Designing a nanobody against a DinB family protein

How can a nanobody grip a surface where greasy and charged groups lie side by side? The target, a DinB family protein from Bacillaceae, offers a mostly helical site that mixes aromatic rings with histidines, glutamines and acidic residues. Covering the rings is generally favorable, but stripping water from their polar neighbors has a cost unless the binder supplies new hydrogen bonds.

Target sequence: MGELLEHIAIICEADWRIANEATQEEMETFYANVSYKTIKSIENGLMTNFHSLKNNYMKLSDTELLSRTTSYWGVTYTRYEWLLEILAHVYHHRGQLHAMLVHCYNQDPKILMFE

Starting nanobody: QVQLVESGGGLVQAGGSLRLSCAVSGRTSYLDFTGWFRQAPGKEREFVAGIDLLLGNTYVADSAKGRFTISRDNAKNSVYLQMDSLKPEDTALYYCAAVSGFFPSSYEHPRMYMYWGQGTQVTVSS

The two are predicted to dock like this:
Amino acid sequence: MGELLEHIAIICEADWRIANEATQEEMETFYANVSYKTIKSIENGLMTNFHSLKNNYMKLSDTELLSRTTSYWGVTYTRYEWLLEILAHVYHHRGQLHAMLVHCYNQDPKILMFE
Amino acid sequence: QVQLVESGGGLVQAGGSLRLSCAVSGRTSYLDFTGWFRQAPGKEREFVAGIDLLLGNTYVADSAKGRFTISRDNAKNSVYLQMDSLKPEDTALYYCAAVSGFFPSSYEHPRMYMYWGQGTQVTVSS
């Protein structure tokens, strides 16, 4: 649970870096150094990273949004297409979190009933 | 941070079956996707099958559809590749791979994957 929540908190920043041509080595360093130690820090990280992603995209001109960048594994998309991939990634993990909460509630409702 | 250890390879006659295992350990909370790749001598690594680590969606390469099945056991942190109706062209070194930054359109790209096992040999004789 906490490990999945921590991962969701970093997605917007990690995927933004990939879409802006971070190398594999840079991404390995990013993942090695990121850590959220409490539920509060996970919540703050999620909000901060989501707002940062939004602000970064709001600053792009239409020309920049249609310009192309290449991931460290060699896939090239426009910055707009990268945004769609990032949103798909976030929704994938949103579904994972929902399934985990439903599973915990349905199998042990006393744990989740009063939270 | 993440270690992958494959097992289950071997020599088998055409039409036979093998089950490959990939034991995953370390900092696994960031992993989105685990997949199997294979590499025949003189060829590039190619995607075989992959699985989403929570929702269980599976992806199987066209060359393996109907013959190979990927599954997972979250309690053992293991991913399995069941290979049935094996053909000589399935002969290869089979690698388990994992990634945190899974993009749904890119699961077949070996360079997307950050963590790799050392491989297990599968040899299919005629």

All structures and outcomes here are computed predictions, and none has been tested by experiment. Residues are numbered sequentially along each chain, not by an antibody scheme. Each candidate is made from, and compared with, the best design so far, called the parent sequence.

Candidate 1. What do the CDR3 replacements Phe103 to Val, Arg111 to Asp and Met114 to Tyr mean for target engagement? Prediction: Probably weaker engagement, so the parent sequence stays. Neither it nor the candidate can be placed reliably on the target, so contacts cannot explain the result. A ring is removed, a charge reversed and another ring added, and their effects cannot be separated.

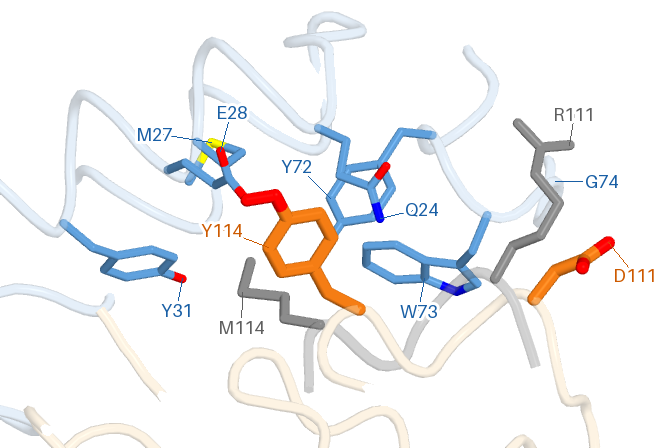
Met114 to Tyr and Arg111 to Asp near target Gln24, Tyr31 and Trp73, with old side chains in gray, new ones in orange and target residues in blue. Each close-up shows one of several predicted models, with close polar atoms joined by dashes; a bond that most other predictions lack is treated as absent in the text.

Candidate 2. Are Ser100 to Thr, Pro104 to Lys and Ser106 to Leu, all in CDR3, neutral as far as binding goes? Prediction: No, together they are expected to be detrimental, and they are dropped. The binder still has no dependable position. Losing proline could loosen the loop, but that is conjecture.

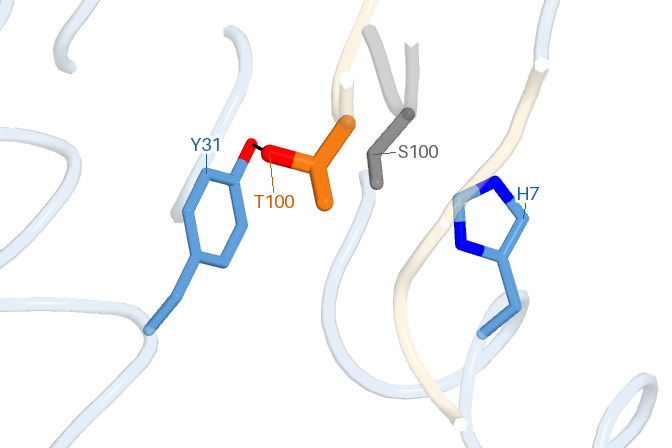
Ser100 to Thr, with target His7 and Tyr31.

Candidate 3. Does Ser106 to His in CDR3 make this a weaker binder? Prediction: Not weaker; it is modelled as stronger, in fact, and becomes the parent sequence. The previously uncertain complex now takes a definite arrangement. Binder His106 hydrogen bonds to target Trp73 and Tyr77 and rests against both, as well as Val75 and Trp82. Histidine plausibly suits this aromatic patch because it offers a flat ring together with polar nitrogens. Serine lacks the ring, and the leucine in candidate 2 lacks both.

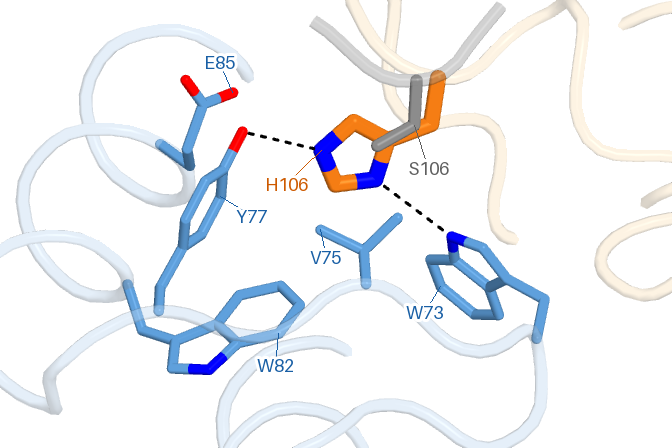
Ser106 to His, with target Trp73, Val75, Tyr77 and Trp82.

Candidate 4. Would Phe102 to Val in CDR3 disrupt binding? Prediction: No, it enhances computed binding and is kept. The backbone of Phe102 hydrogen bonds to target His89, whereas valine only grazes that residue. Binder Tyr30 and Leu54 also lose their packing against target Glu6 and Leu4, respectively. These losses do not explain the gain, though a smaller, branched side chain may be easier for the loop to accommodate.

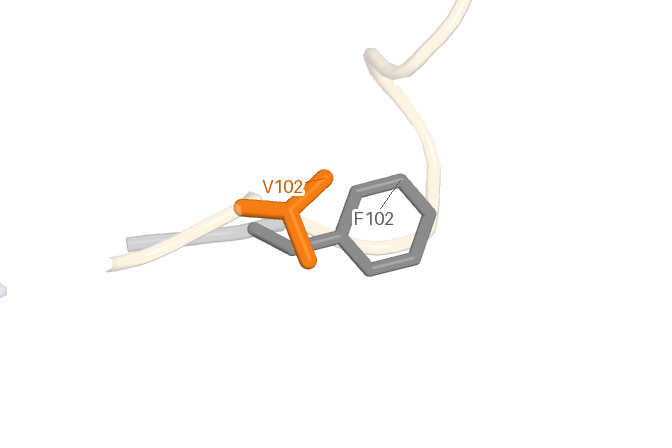
Phe102 to Val in the binder.

Candidate 5. What is the consequence of Ser100 to Phe in CDR3 for target engagement? Prediction: Probably no change, and serine stays. Either side chain lies against target Tyr31. Elsewhere, binder Tyr30 gains a hydrogen bond to target Glu6 and packing against Glu6 and Ile10, yet the added contacts bring no clear advantage.

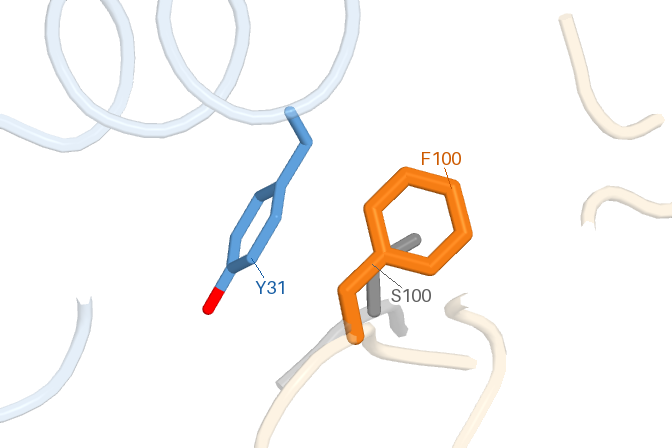
Ser100 to Phe, with target Tyr31.

Candidate 6. Is pairing Phe103 to Asn with Tyr113 to Phe in CDR3 a neutral change? Prediction: No, it is highly detrimental to modelled binding and is discarded. In the parent sequence, Phe103 nestles among target Asp15, Trp73, Trp82 and Glu85, while Tyr113 just brushes target Gln24. After the replacements, the binder has no reliable placement. Putting a small polar amide where a ring meets two tryptophans is a plausible cause, but the lost tyrosine hydroxyl may matter too.

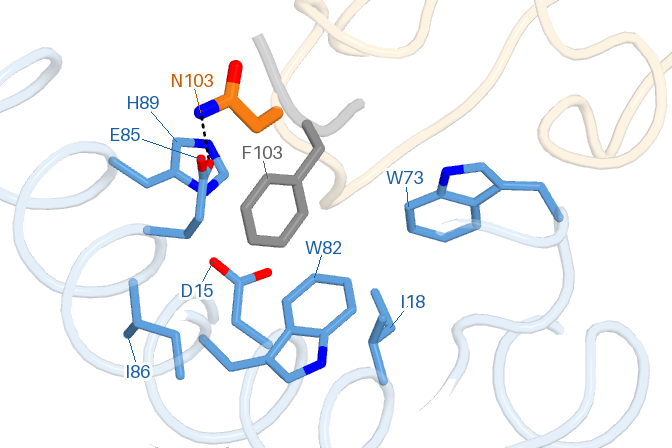
Phe103 to Asn, with target Asp15, Trp73, Trp82 and Glu85.

Candidate 7. Might Leu54 to Ile in CDR2, with Ser100 to Asp and Tyr113 to Ile in CDR3, make a weaker binder? Prediction: Yes, a much weaker one is expected, and the parent sequence stands. Beforehand, binder Leu54 leans on target His7, Ser100 meets target Tyr31, and Tyr113 lightly touches target Gln24. Afterward, no trustworthy arrangement emerges. Altered branching, a charge beside an aromatic face and a missing ring could each contribute.

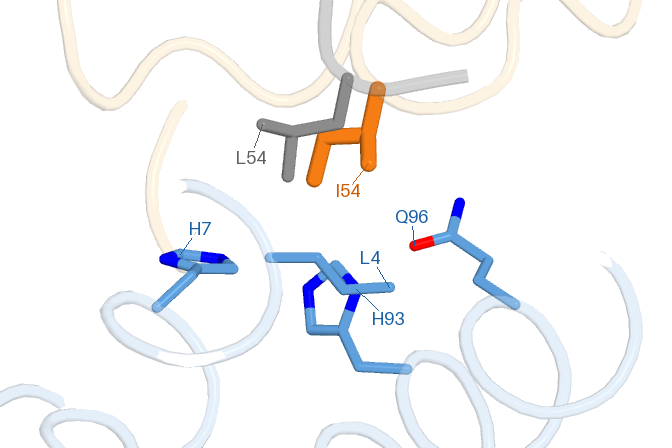
Leu54 to Ile, with target Leu4, His7, His93 and Gln96.

Candidate 8. Would Leu54 to Phe in CDR2 and Met112 to Leu in CDR3 disrupt binding? Prediction: No, they greatly enhance predicted binding, and both are carried forward. Where Leu54 lies against target His7 alone, Phe54 also reaches Glu3, Leu4, His93 and Gln96. Binder position 112 keeps its backbone hydrogen bond to target Tyr72 and its contact with Trp73. The broad ring bridging helical surfaces looks like the likelier source of the gain, although neither replacement is tested alone.

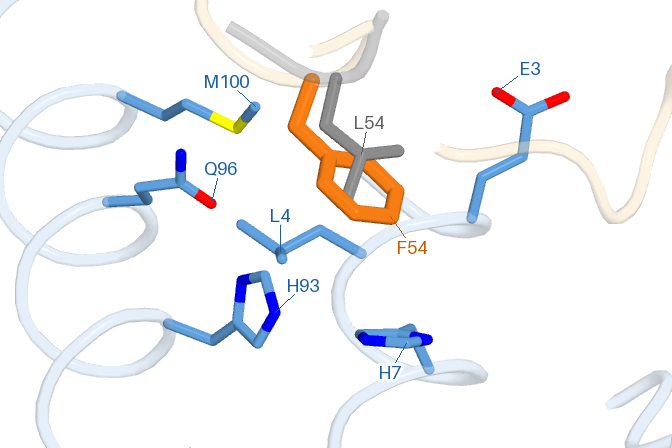
Leu54 to Phe, with target Glu3, Leu4, His7, His93 and Gln96.

Candidate 9. How does Tyr113 to Leu in CDR3 affect target engagement? Prediction: Probably much weaker engagement, so tyrosine stays. Tyrosine only skims target Gln24, and leucine only skims Trp73, but the whole binder shifts. Binder Asp32 gains hydrogen bonds to target His89 and His93, and the Leu112 backbone gains one to target Trp73. Meanwhile, binder Ser100 leaves target Tyr31, Phe103 leaves target Asp15, and Val102 loses a backbone hydrogen bond to target His89 that the parent sequence has regained. The tyrosine may therefore help hold the loop in shape despite its slight direct contact.

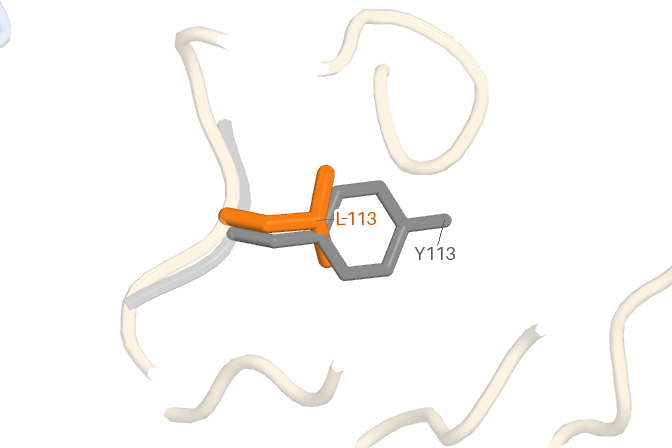
Tyr113 to Leu, with the old binder laid onto the new pose.

Candidate 10. Is Tyr30 to Gly in CDR1, with Ser100 to Tyr and Gly101 to Ser in CDR3, neutral for binding? Prediction: No, the set is computed to be beneficial and joins the parent sequence. Binder position 30 gives up a faint contact with target Tyr31, while position 100 stays against that ring. Ser101 now presses on it too, where glycine only grazes it and target His7 and His89. The backbones of binder Arg111 and Tyr113 gain hydrogen bonds to target Gln24, and binder Asp32 trades its hydrogen bond with His7 for packing. A closer fit around Tyr31 may help, but no single replacement can take the credit.

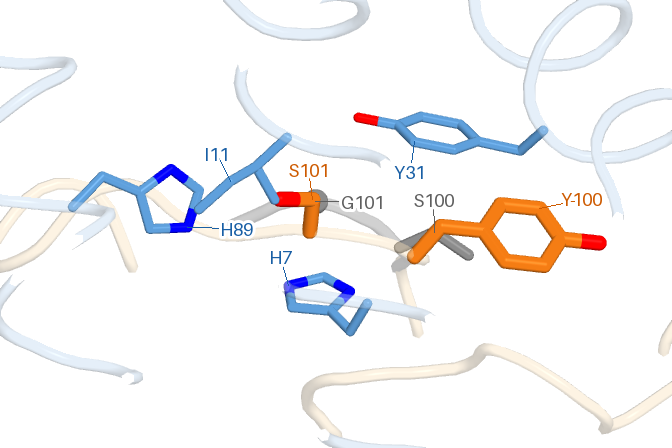
Gly101 to Ser and Ser100 to Tyr, with target His7, Ile11, Tyr31 and His89.

Candidate 11. Could you tell me whether Phe103 to Ser in CDR3 weakens the binder? Prediction: Yes, it is modelled as weaker, and phenylalanine is retained. The ring occupies a pocket lined by target Asp15, Ile18, Trp73, Trp82, Glu85, Ile86 and His89. Serine keeps the His89 contact and hydrogen bonds to Glu85, as binder Ser105 and His106 now do. However, His106 loses its hydrogen bonds to target Trp73 and Tyr77 and its contact with Trp82. The new polar bonds apparently cannot repay the cost of vacating the pocket and disturbing a neighbor.

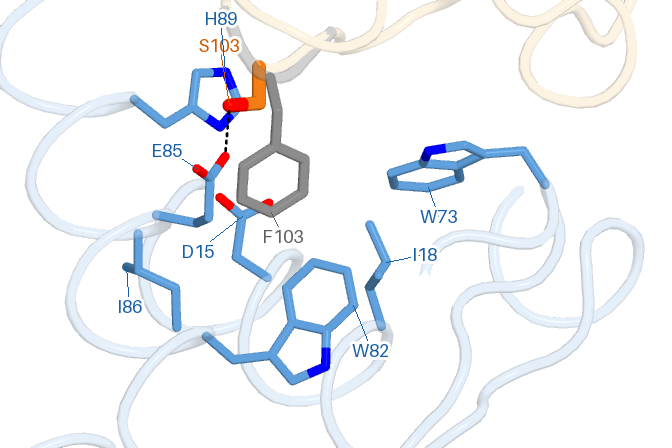
Phe103 to Ser, with target Ile18, Trp73, Trp82, Glu85 and His89.

Candidate 12. Would His109 to Tyr in CDR3 disrupt binding? Prediction: No, modelled binding looks undisturbed, and with no clear gain histidine stays. Both rings lie against target Trp73 and Val75, which suggests that either flat side chain supplies the surface needed here.

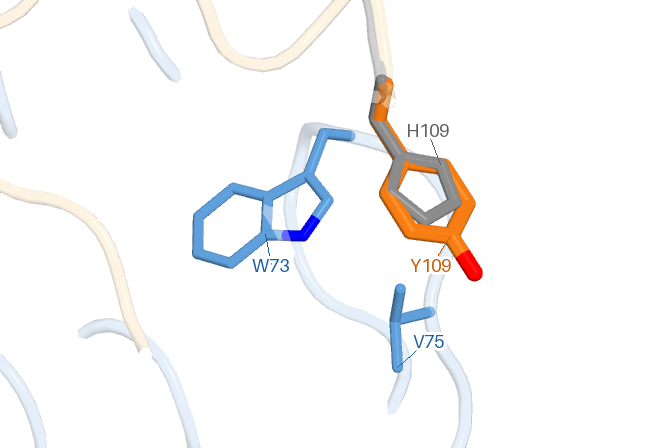
His109 to Tyr, with target Trp73 and Val75.

Candidate 13. What follows for target engagement from Asn57 to Thr in CDR2? Prediction: Probably no change, so the parent sequence remains. Asparagine makes only glancing contact with target Gln96, and threonine has no persistent partner. There seems to be little to lose at this edge of the interface.

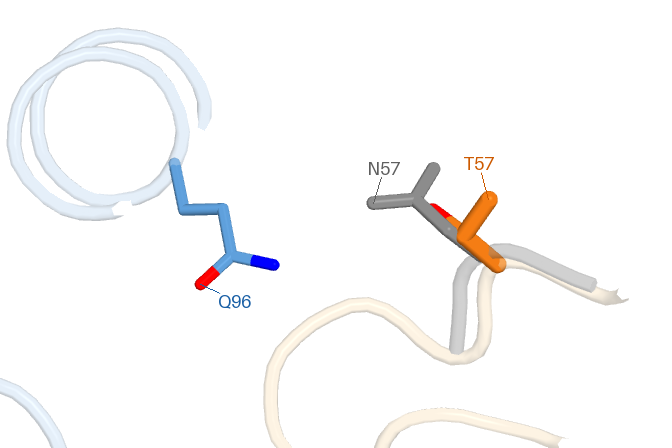
Asn57 to Thr, with target Gln96.

Candidate 14. Is Arg111 to Lys in CDR3 a neutral change as far as binding goes? Prediction: Yes, it is expected to be neutral, and arginine stays. Both residues rest on target Trp73 and hydrogen bond through the backbone to target Gln24. Lysine preserves a long, positively charged side chain, and a backbone bond needs no particular tip, which may explain the tolerance.

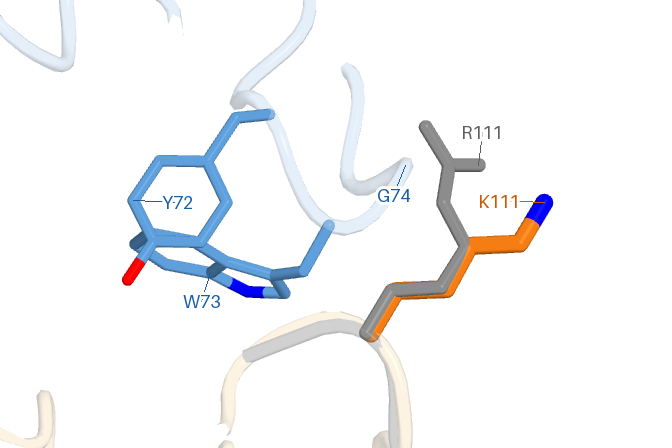
Arg111 to Lys, with target Tyr72, Trp73 and Gly74.

Candidate 15. Does Asp52 to Thr in CDR2 make this a weaker binder? Prediction: Yes, it is computed to be weaker and is set aside. Aspartate hydrogen bonds to target Gln96, which threonine scarcely reaches, and binder Phe54 also loses its packing against target His93. A carboxylate is a good acceptor for a glutamine amide, and this bond may help seat the nearby ring.

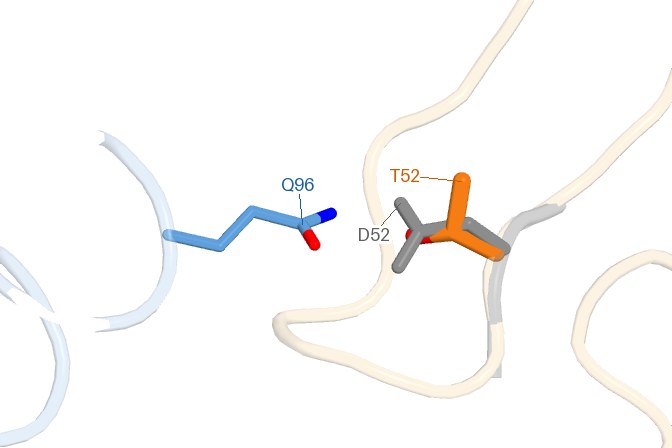
Asp52 to Thr, with target Gln96.

Candidate 16. Would Asn57 to Gln in CDR2 disrupt binding? Prediction: No, predicted binding looks unchanged, and the replacement is not adopted. The longer amide turns a marginal contact with target Gln96 into a hydrogen bond. That bond may merely substitute for one with water, or be offset by the cost of restraining a more flexible side chain.

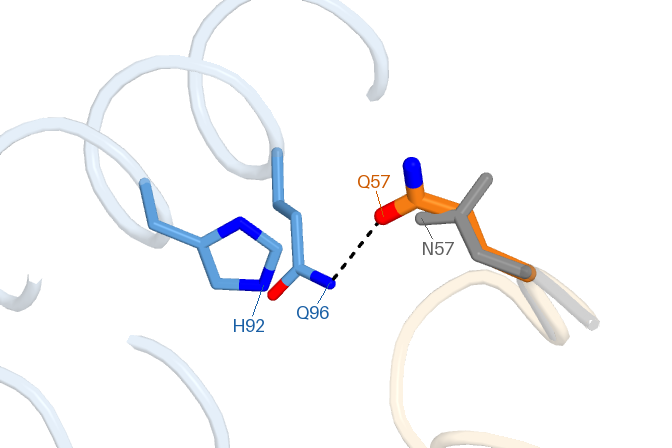
Asn57 to Gln, with target His92 and Gln96.

The best design overall is candidate 10, which is predicted to bind far better than the starting nanobody. It carries Tyr30 to Gly, Leu54 to Phe, Ser100 to Tyr, Gly101 to Ser, Phe102 to Val, Ser106 to His and Met112 to Leu.

Final sequence: QVQLVESGGGLVQAGGSLRLSCAVSGRTSGLDFTGWFRQAPGKEREFVAGIDLFLGNTYVADSAKGRFTISRDNAKNSVYLQMDSLKPEDTALYYCAAVYSVFPSHYEHPRLYMYWGQGTQVTVSS

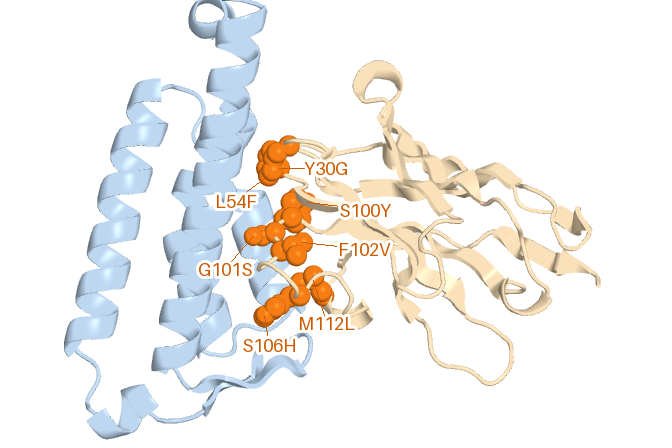
The final complex, with the target in pale blue, the binder in pale orange and side chains that differ from the start as orange spheres.

What does this target want from a binder? The predictions favor well-placed rings supported by hydrogen bonds. In CDR3, that means phenylalanine at 103 for the pocket around target Trp73 and Trp82, and histidine at 106 to bond with target Trp73 and Tyr77. In CDR2, they favor aspartate at 52 facing target Gln96 and, on less direct evidence, phenylalanine at 54 between target His7 and His93.

Around these anchors, binder Tyr100, Ser101 and Met114 cover target Tyr31, and binder Tyr115 hydrogen bonds to target Glu28. The binder backbone at 102 and 111 to 113 bonds to target His89, Gln24 and Tyr72, with valine preferred over phenylalanine at 102. Binder positions 57, 109 and 111 tolerate the similar side chains tried singly there, without clear gain. The predictions argue against small polar residues at 103, threonine at 52 and an aliphatic substitute for Tyr113, and against giving up a well-filled pocket for extra hydrogen bonds.